A helical phenylalanine, with a glutamate about one turn away on either side, was the most distinctive residue of the site examined on large ribosomal subunit protein uL23. The binder was an antibody Fv.

Target sequence: MNTAQATKIIIRPYITEKTFALIEKDARICFIVDTESNKNMIKEAIKTLYEEDAIDINTARTISGKKAFVKFETVEKARDLATKIGML

Starting Fv: VH: QVQLVQSGAEVKKPGSSVKVSCKASGGSIRYYVTHWVRQAPGQGLEWMGGIITLWDITDYNQRFKGRVTITADESTSTAYMELSSLRSEDTAVYYCARLHVPVLEGDDGDYWGQGTLVTVSS VL: DIVMTQTPLSLSVTPGQPASISCRSSQSVVAPTGVNRLHWYLQKPGQSPQLLIYFASNRQSGVPDRFSGSGSGTDFTLKISRVEAEDVGVYYCMQADGITLTFGQGTKLEIK

Predicted complex (target, then binder):
Amino acid sequence: MNTAQATKIIIRPYITEKTFALIEKDARICFIVDTESNKNMIKEAIKTLYEEDAIDINTARTISGKKAFVKFETVEKARDLATKIGML
Amino acid sequence: QVQLVQSGAEVKKPGSSVKVSCKASGGSIRYYVTHWVRQAPGQGLEWMGGIITLWDITDYNQRFKGRVTITADESTSTAYMELSSLRSEDTAVYYCARLHVPVLEGDDGDYWGQGTLVTVSS
Amino acid sequence: DIVMTQTPLSLSVTPGQPASISCRSSQSVVAPTGVNRLHWYLQKPGQSPQLLIYFASNRQSGVPDRFSGSGSGTDFTLKISRVEAEDVGVYYCMQADGITLTFGQGTKLEIK
């Protein structure tokens, strides 16, 4: 998977007080993802874009779009990524 | 709508310290970076540092060589910047800012305080 | 350290004429998301800086469409298609890397 394909899958971070708290609570970042994507596509896109391994992914369809709650290996990795991708 | 309201102007002597406050009215500072940017008379904008309030993580411009301390008090929604060992060259307007965050539930603002003039004179 | 270089450092423009400001970074400003973390600010006389353009090309809410941003990687341009009197001030490009910010030197725009 190349960068162009991955950016079509991972659209943007989804930031609320609740999703932001998940970074500290469970090492998770919430993304808005392509509605036709599955967990394997999301995992591959995360690896392509951020060079990180998603160790667990939960998805949900909502009014705001399709959300992916992506767990990273450590809280420190999730924090570092959140900072680098401009969540802050 | 959030407003950043800064403390008032100060006149200081060389060698002293100044502490400028920045209160976020209408919102929490918990999930934001508060930046400090200064501007000397007739000069450009200079980033001094910032704090990620939630994680208590700071970063500083090395040009200040440890003279800057940035803190935040979430309970009062107020950030602080302290500049020590003041010199005449530190005479400037000091801004706090909360810069563009891509998405926070439709809150996509870039906010600057009104600025605080600090004059350092003997 | 990243260096942001603006050219020109000053402009004098007849009202109604176009203006163009260049910003060059010493390193790529592309974030892991593929976006250019490069922004443009206007500081009008006596005011705090105000965001004009974010991520190189997106206009902030309330910014007139005569302002446009372009560029990628290291070379960026702010264009004003028709300069008006209220456009007077100093324009800054700004790069963000994590929470670290770097401003260009500024470009002063005046009306002739």
């Amino acid at each position: 998977m190349n960068t162009a394909q991955a950016t079509k899958i991972i659209i943007r971070p989804y930031i609320t007080e609740k999703t932001f708290a998940l970074i500290e609570k469970d090492a998770r970042i919430c993304f808005i993802v392509d509605t036709e994507s599955n967990k394997n596509m999301i995992k591959e896109a995360i690896k392509t874009l951020y060079e990180e391994d998603a160790i667990d992914i939960n998805t949900a369809r909502t009014i705001s779009g399709k959300k992916a709650f992506v767990k990273f290996e450590t809280v420190e990795k999730a924090r570092d990524l959140a900072t680098k991708i401009g969540m802050l | 709508q959030v407003q950043l309201v800064q403390s008032g102007a100060e006149v200081k002597k060389p060698g002293s310290s100044v502490k400028v406050s920045c209160k976020a009215s209408g919102g929490s500072i918990r999930y934001y970076v508060t930046h400090w940017v200064r501007q000397a008379p007739g000069q450009g904008l200079e980033w001094m540092g910032g704090i990620i309030t939630l994680w208590d993580i700071t970063d500083y411009n090395q040009r200040f060589k440890g003279r800057v301390t940035i803190t935040a008090d979430e309970s009062t929604s107020t950030a602080y910047m302290e500049l020590s060992s003041l010199r005449s060259e530190d005479t400037a307007v000091y801004y706090c800012a909360r810069l563009h965050v891509p998405v926070l539930e439709g809150d996509d603002g870039d906010y600057w305080g009104q600025g605080t003039l600090v004059t350092v004179s003997s | 350290d990243i260096v942001m270089t603006q050219t020109p450092l000053s402009l004098s423009v007849t009202p109604g004429q176009p203006a163009s400001i260049s910003c060059r970074s010493s390193q790529s400003v592309v974030a892991p998301t593929g976006v250019n973390r490069l922004h443009w600010y206007l500081q009008k006389p006596g005011q705090s800086p105000q965001l004009l353009i974010y991520f190189a090309s997106n206009r902030q809410s309330g910014v007139p469409d005569r302002f446009s941003g372009s560029g990628s990687g290291t070379d960026f341009t702010l264009k004003i298609s028709r300069v008006e009197a209220e456009d007077v001030g100093v324009y800054y490009c700004m790069q963000a890397d994590g929470i670290t910010l770097t401003f260009g030197q500024g470009t002063k725009l005046e009306i002739k």

All structures and outcomes were computational predictions, and none was verified in the laboratory. Binder residues are marked HC (heavy chain) or LC (light chain), unmarked residues belong to the target, and numbering is sequential along each chain. Each candidate was built on and compared with the template, the best design up to that point.

The first candidate carried HC W55N, exchanging a large indole in CDR-H2 for a small amide. The starting Fv had no reliable placement on the target, so the tryptophan had no assignable partners. The edit was predicted to diminish binding. Placement remained uncertain, and no contact could explain the loss.

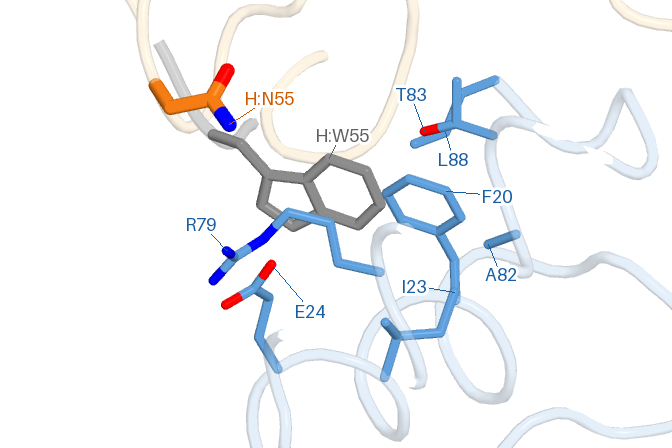
HC W55N is shown with target residues including Phe20, Glu24 and Arg79, with the old side chain in gray, the new one in orange and the target in blue. Here and below, any dashes link polar atoms that lie close in one sampled model; the text goes by what most predictions agree on, which may be fewer bonds.

LC I99L moved the branch point of a CDR-L3 side chain whose contacts were likewise unknown. It was predicted to be tolerated, as might be expected of an exchange between isomers, but it did not settle the pose and was not retained.

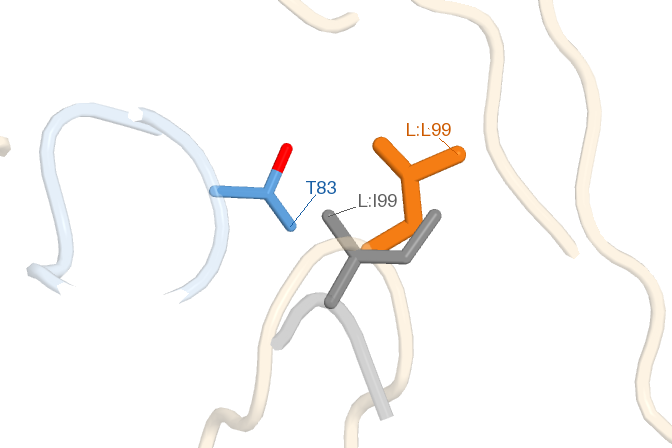
LC I99L is shown with target Thr83.

HC W55D put a short acid in place of the CDR-H2 tryptophan. This candidate ranked worse. Without a dependable pose, the effect of added charge could not be separated from that of lost bulk.

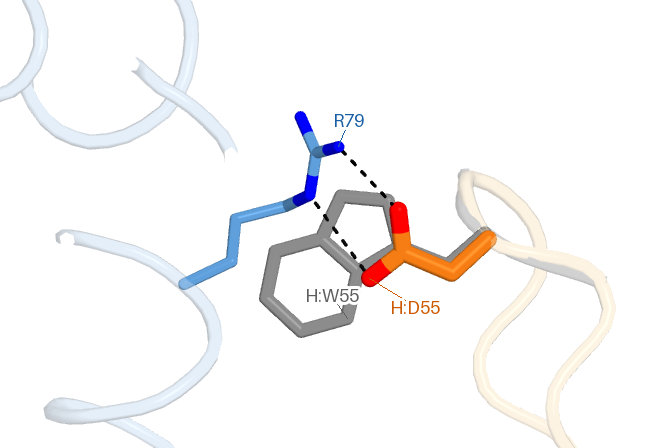
HC W55D is shown with target Arg79, with the old binder overlaid on the new pose.

LC R37K kept a positive charge in CDR-L1 while replacing the guanidinium with an amine. The edit was computed to be unfavorable. The interface stayed undefined, although the result suggested that charge alone did not substitute for arginine.

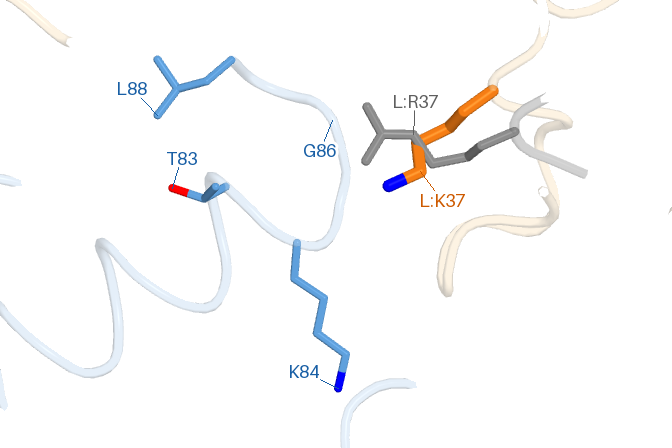
LC R37K is shown with target Thr83, Lys84, Gly86 and Leu88.

HC V33W greatly enlarged a CDR-H1 side chain that had no established partners. Predicted affinity was lower. Crowding was one possible cause, but the modelled complex was too uncertain to show it.

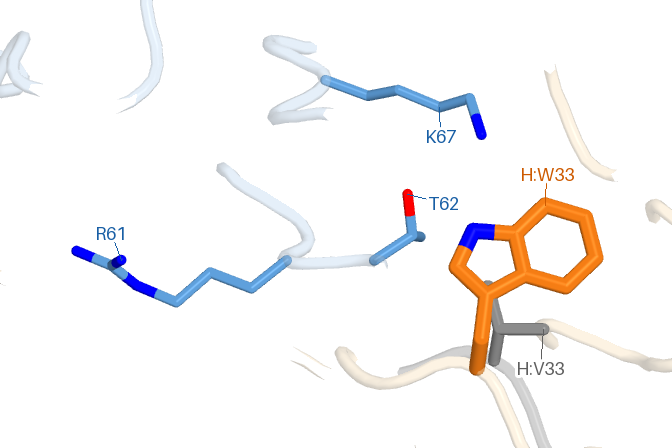
HC V33W is shown with target Arg61, Thr62 and Lys67, with the old binder overlaid on the new pose.

HC W55H replaced the indole with a smaller, more polar aromatic ring. It was predicted to be damaging, and the Fv again lacked a clear orientation. Aromatic character by itself was apparently insufficient here.

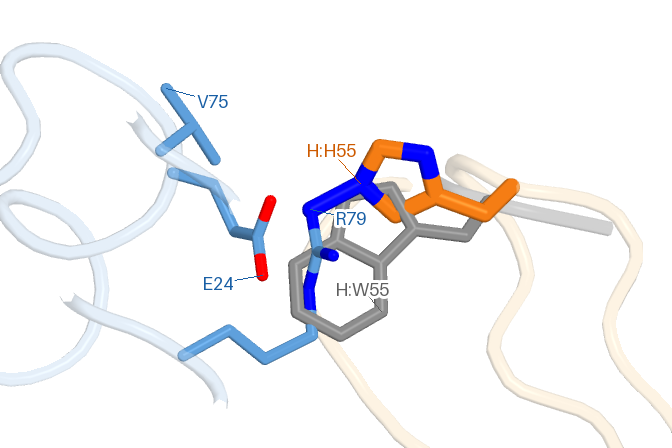
HC W55H is shown with target Glu24, Val75 and Arg79, with the old binder overlaid on the new pose.

HC I52Y was then paired with HC W55D, adding a ring at one CDR-H2 position and removing one at another. The candidate ranked worse than the template, which was still the starting Fv. No trustworthy contacts emerged, and because the aspartate had been unfavorable alone, the effect of the tyrosine remained unknown.

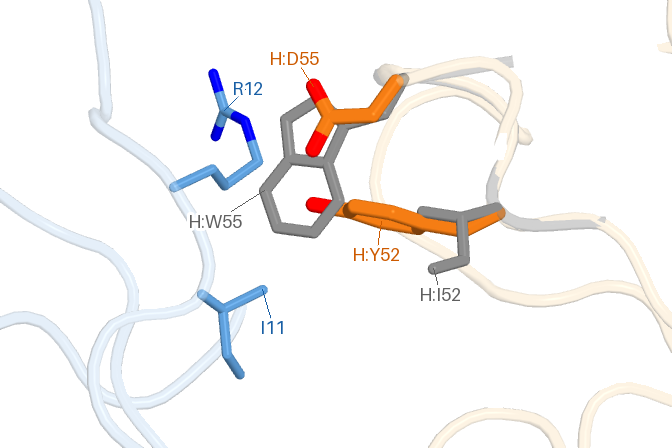
HC I52Y and HC W55D are shown with target Ile11 and Arg12, with the old binder overlaid on the new pose.

LC T33V swapped a hydroxyl for a methyl group at a CDR-L1 position with no defined contacts. Predicted affinity was essentially unchanged. The pose remained unresolved, and the template was kept.

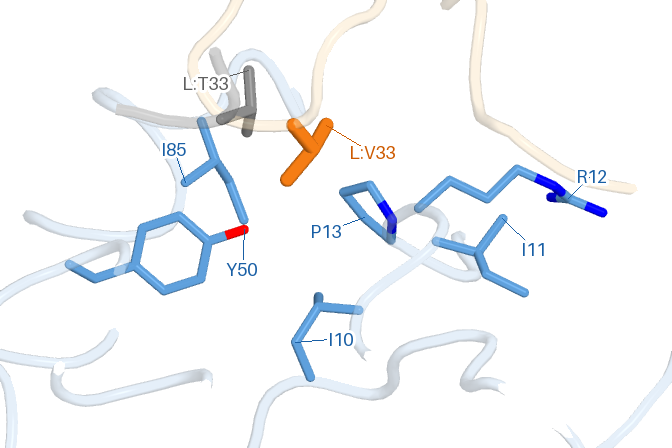
LC T33V is shown with target residues including Arg12, Pro13, Tyr50 and Ile85.

HC L104W replaced a CDR-H3 leucine, also without assignable partners, with tryptophan. The edit was predicted to boost binding greatly, and the candidate became the template. The Fv now took a well-defined position, with HC Trp104 lying against Ile15, Thr16, Glu17 and Phe20. The broad indole probably anchored the complex by spanning the junction of a target loop and helix more fully than leucine could.

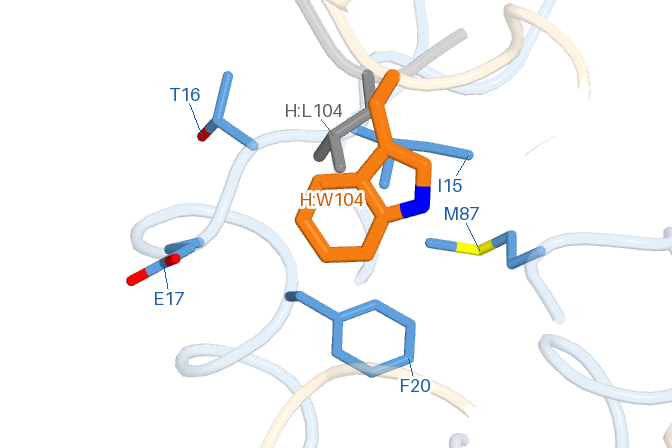
HC L104W is shown with target Ile15, Thr16, Glu17, Phe20 and Met87.

HC Y31K and HC L54N were introduced together. In the template, HC Tyr31 of CDR-H1 rested on Glu17, Phe20 and Ala21, while HC Leu54 of CDR-H2 met Phe20 and Glu24. The candidate ranked far worse and could no longer be placed reliably. Replacing two neighbors of Phe20 with polar side chains plausibly stripped nonpolar cover from its ring, although the share of each edit was not isolated.

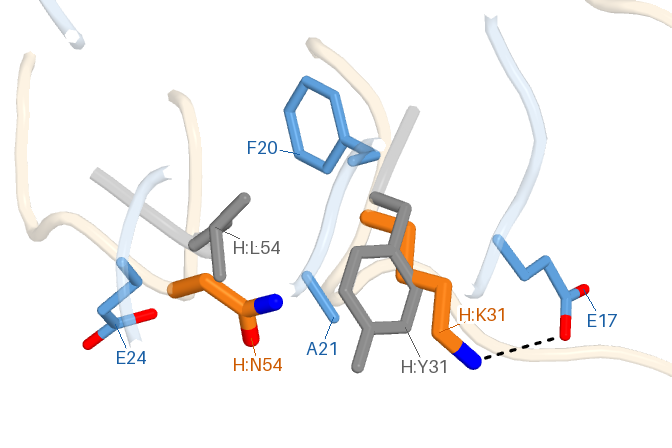
HC Y31K and HC L54N are shown with target Glu17, Phe20, Ala21 and Glu24.

HC Y31R changed only the tyrosine that touched Glu17, Phe20 and Ala21. It was computed to be unfavorable. The arginine formed a salt bridge with Glu17 but did not reproduce the ring's packing, and HC Tyr32 lost both its hydrogen bond and its packing with that glutamate. HC Val101 gained contact with Met87 and Leu88, but neither this nor the ion pair appeared to repay the losses.

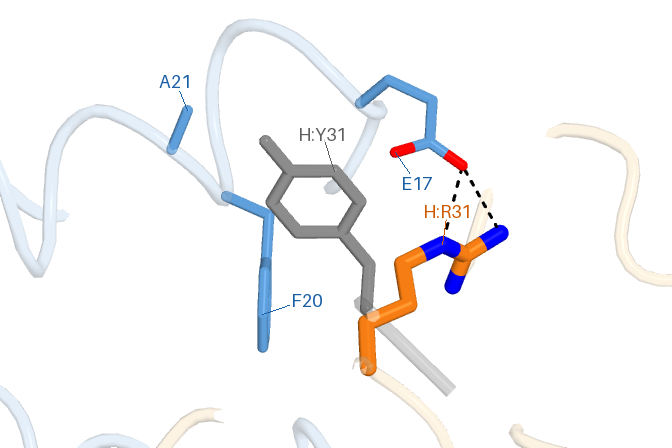
HC Y31R is shown with target Glu17, Phe20 and Ala21.

HC W55P removed an indole that, in this template, contacted Phe20, Ile23, Glu24, Arg79 and Leu88 and formed a hydrogen bond with Glu24. Predicted affinity was lower. Proline kept most of these neighbors but lost Ile23 and the hydrogen bond, and HC Leu54 no longer reached Phe20. A need for both a large surface and a hydrogen-bond donor would also fit the earlier results with asparagine, aspartate and histidine.

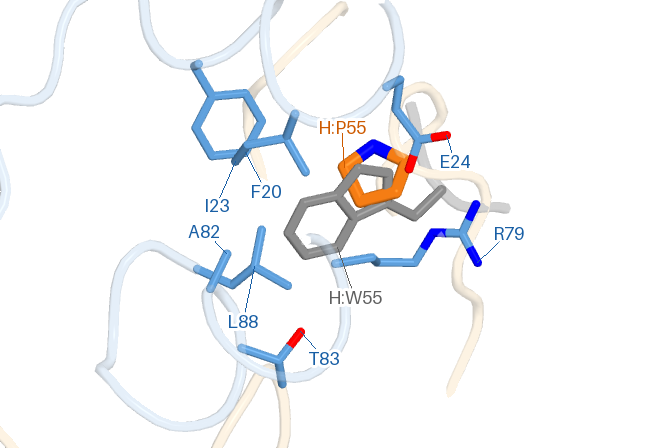
HC W55P is shown with target residues including Phe20, Ile23, Glu24, Arg79 and Leu88.

HC W104F was combined with LC T33N. The tryptophan had covered Ile15, Thr16, Glu17 and Phe20, and the threonine had leaned on Ile85. The pair was predicted to be tolerated, with no clear gain, and was not carried forward. HC Phe104 kept all those partners except Glu17, while LC Asn33 met Tyr50 and made a hydrogen bond to the Ile85 backbone. Nearby, HC Pro102 gained Met87 and Leu88, and HC Val103 lost Ile15. A smaller aromatic ring seemed adequate at HC position 104, although the two edits could have offset each other.

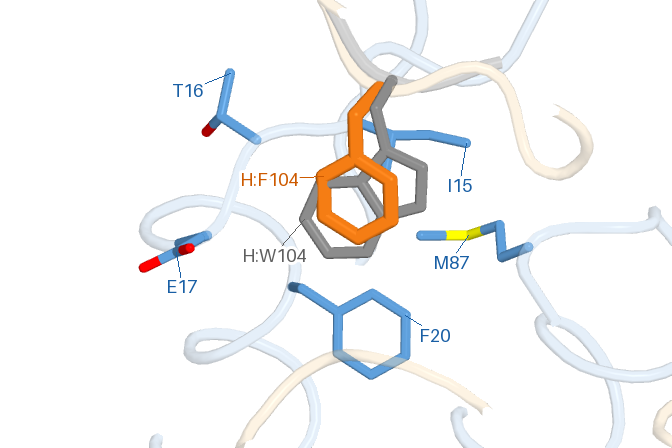
HC W104F is shown with target Ile15, Thr16, Glu17, Phe20 and Met87.

LC T33E substituted a longer, acidic side chain for the threonine beside Ile85. It was predicted to be advantageous and entered the template. The glutamate only grazed Thr7, Leu49, Tyr50 and Ile85, so its own contacts explained little. LC Arg37, however, gained a hydrogen bond to the Lys84 backbone as LC Pro32 parted from Tyr50, which suggested an indirect benefit from a shift in CDR-L1.

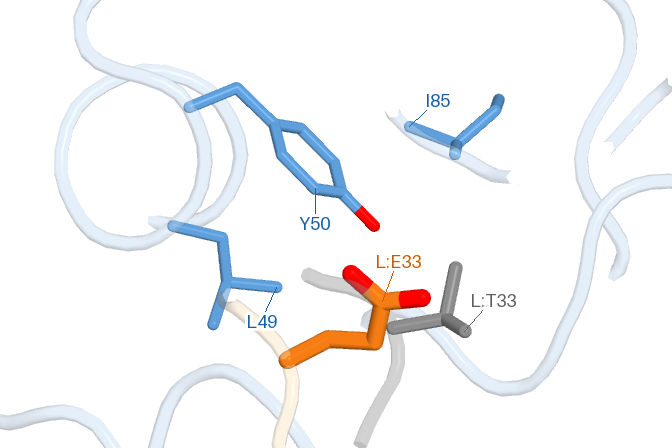
LC T33E is shown with target Leu49, Tyr50 and Ile85.

HC I57D in CDR-H2 and HC V103Y in CDR-H3 altered two residues that had no persistent contact with the target in this template. The candidate ranked better, and both edits were retained. HC Tyr103 lay against Arg12 and Pro13 on a target strand, whereas HC Asp57 remained unengaged. HC Val101 picked up Met87 and Leu88, LC Pro32 regained Tyr50, and HC Trp104 lost Glu17. The longer reach of the tyrosine was a plausible explanation, but neither edit was tested alone.

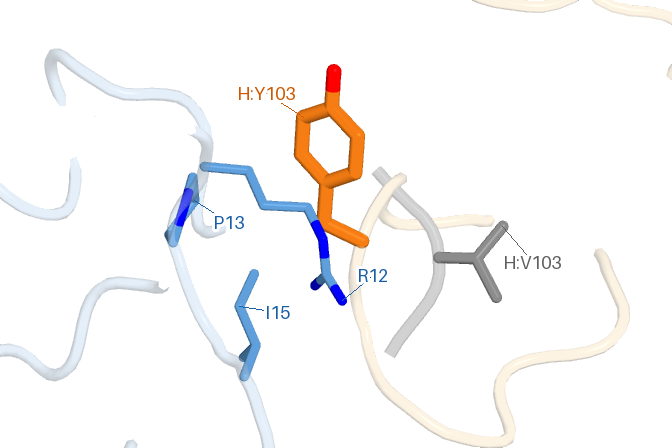
HC V103Y is shown with target Arg12, Pro13 and Ile15.

This candidate was the best overall. It carried HC I57D, HC V103Y, HC L104W and LC T33E, ranked far better than the starting Fv, and had a confidently predicted interface.

Final Fv: VH: QVQLVQSGAEVKKPGSSVKVSCKASGGSIRYYVTHWVRQAPGQGLEWMGGIITLWDDTDYNQRFKGRVTITADESTSTAYMELSSLRSEDTAVYYCARLHVPYWEGDDGDYWGQGTLVTVSS VL: DIVMTQTPLSLSVTPGQPASISCRSSQSVVAPEGVNRLHWYLQKPGQSPQLLIYFASNRQSGVPDRFSGSGSGTDFTLKISRVEAEDVGVYYCMQADGITLTFGQGTKLEIK

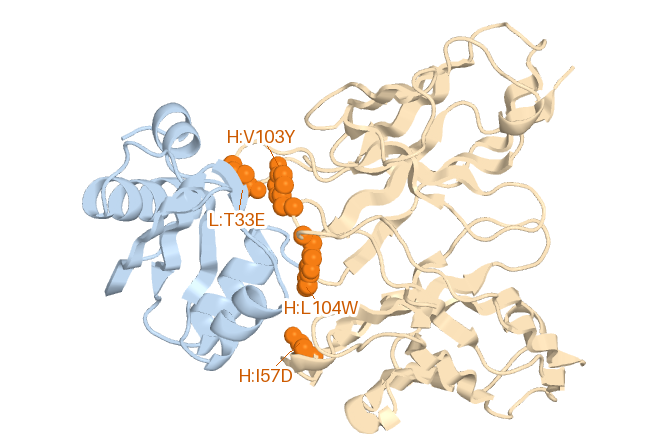
The whole final complex is shown with the target in pale blue, the binder in pale orange and the side chains that differ from the start as orange spheres.

Taken together, the predictions favored surrounding target Phe20 with aromatic and nonpolar side chains. The preferred set comprised an aromatic ring at HC position 104 (tryptophan, or possibly phenylalanine) that also covered Ile15, tyrosine at HC position 31, and tryptophan at HC position 55, which reached Ile23 and hydrogen-bonded to Glu24. HC Ile52 and HC Leu54 completed the enclosure. Beyond it, HC Val101 covered Met87 and Leu88, and HC Tyr103 extended the interface to Arg12 and Pro13.

The favored design bordered this core with polar contacts. HC Tyr32 hydrogen-bonded to Glu17, and HC Glu105 made a salt bridge with Arg12 and a main-chain hydrogen bond with Ile15, although neither binder position was varied. In the light chain, the predictions favored arginine at position 37, which bonded to the backbone of Lys84 and Ile85, and glutamate at position 33. They disfavored smaller residues at HC position 55, tryptophan at HC position 33, lysine at LC position 37, and trading the packing around Phe20 for charged or polar groups, even when a salt bridge resulted.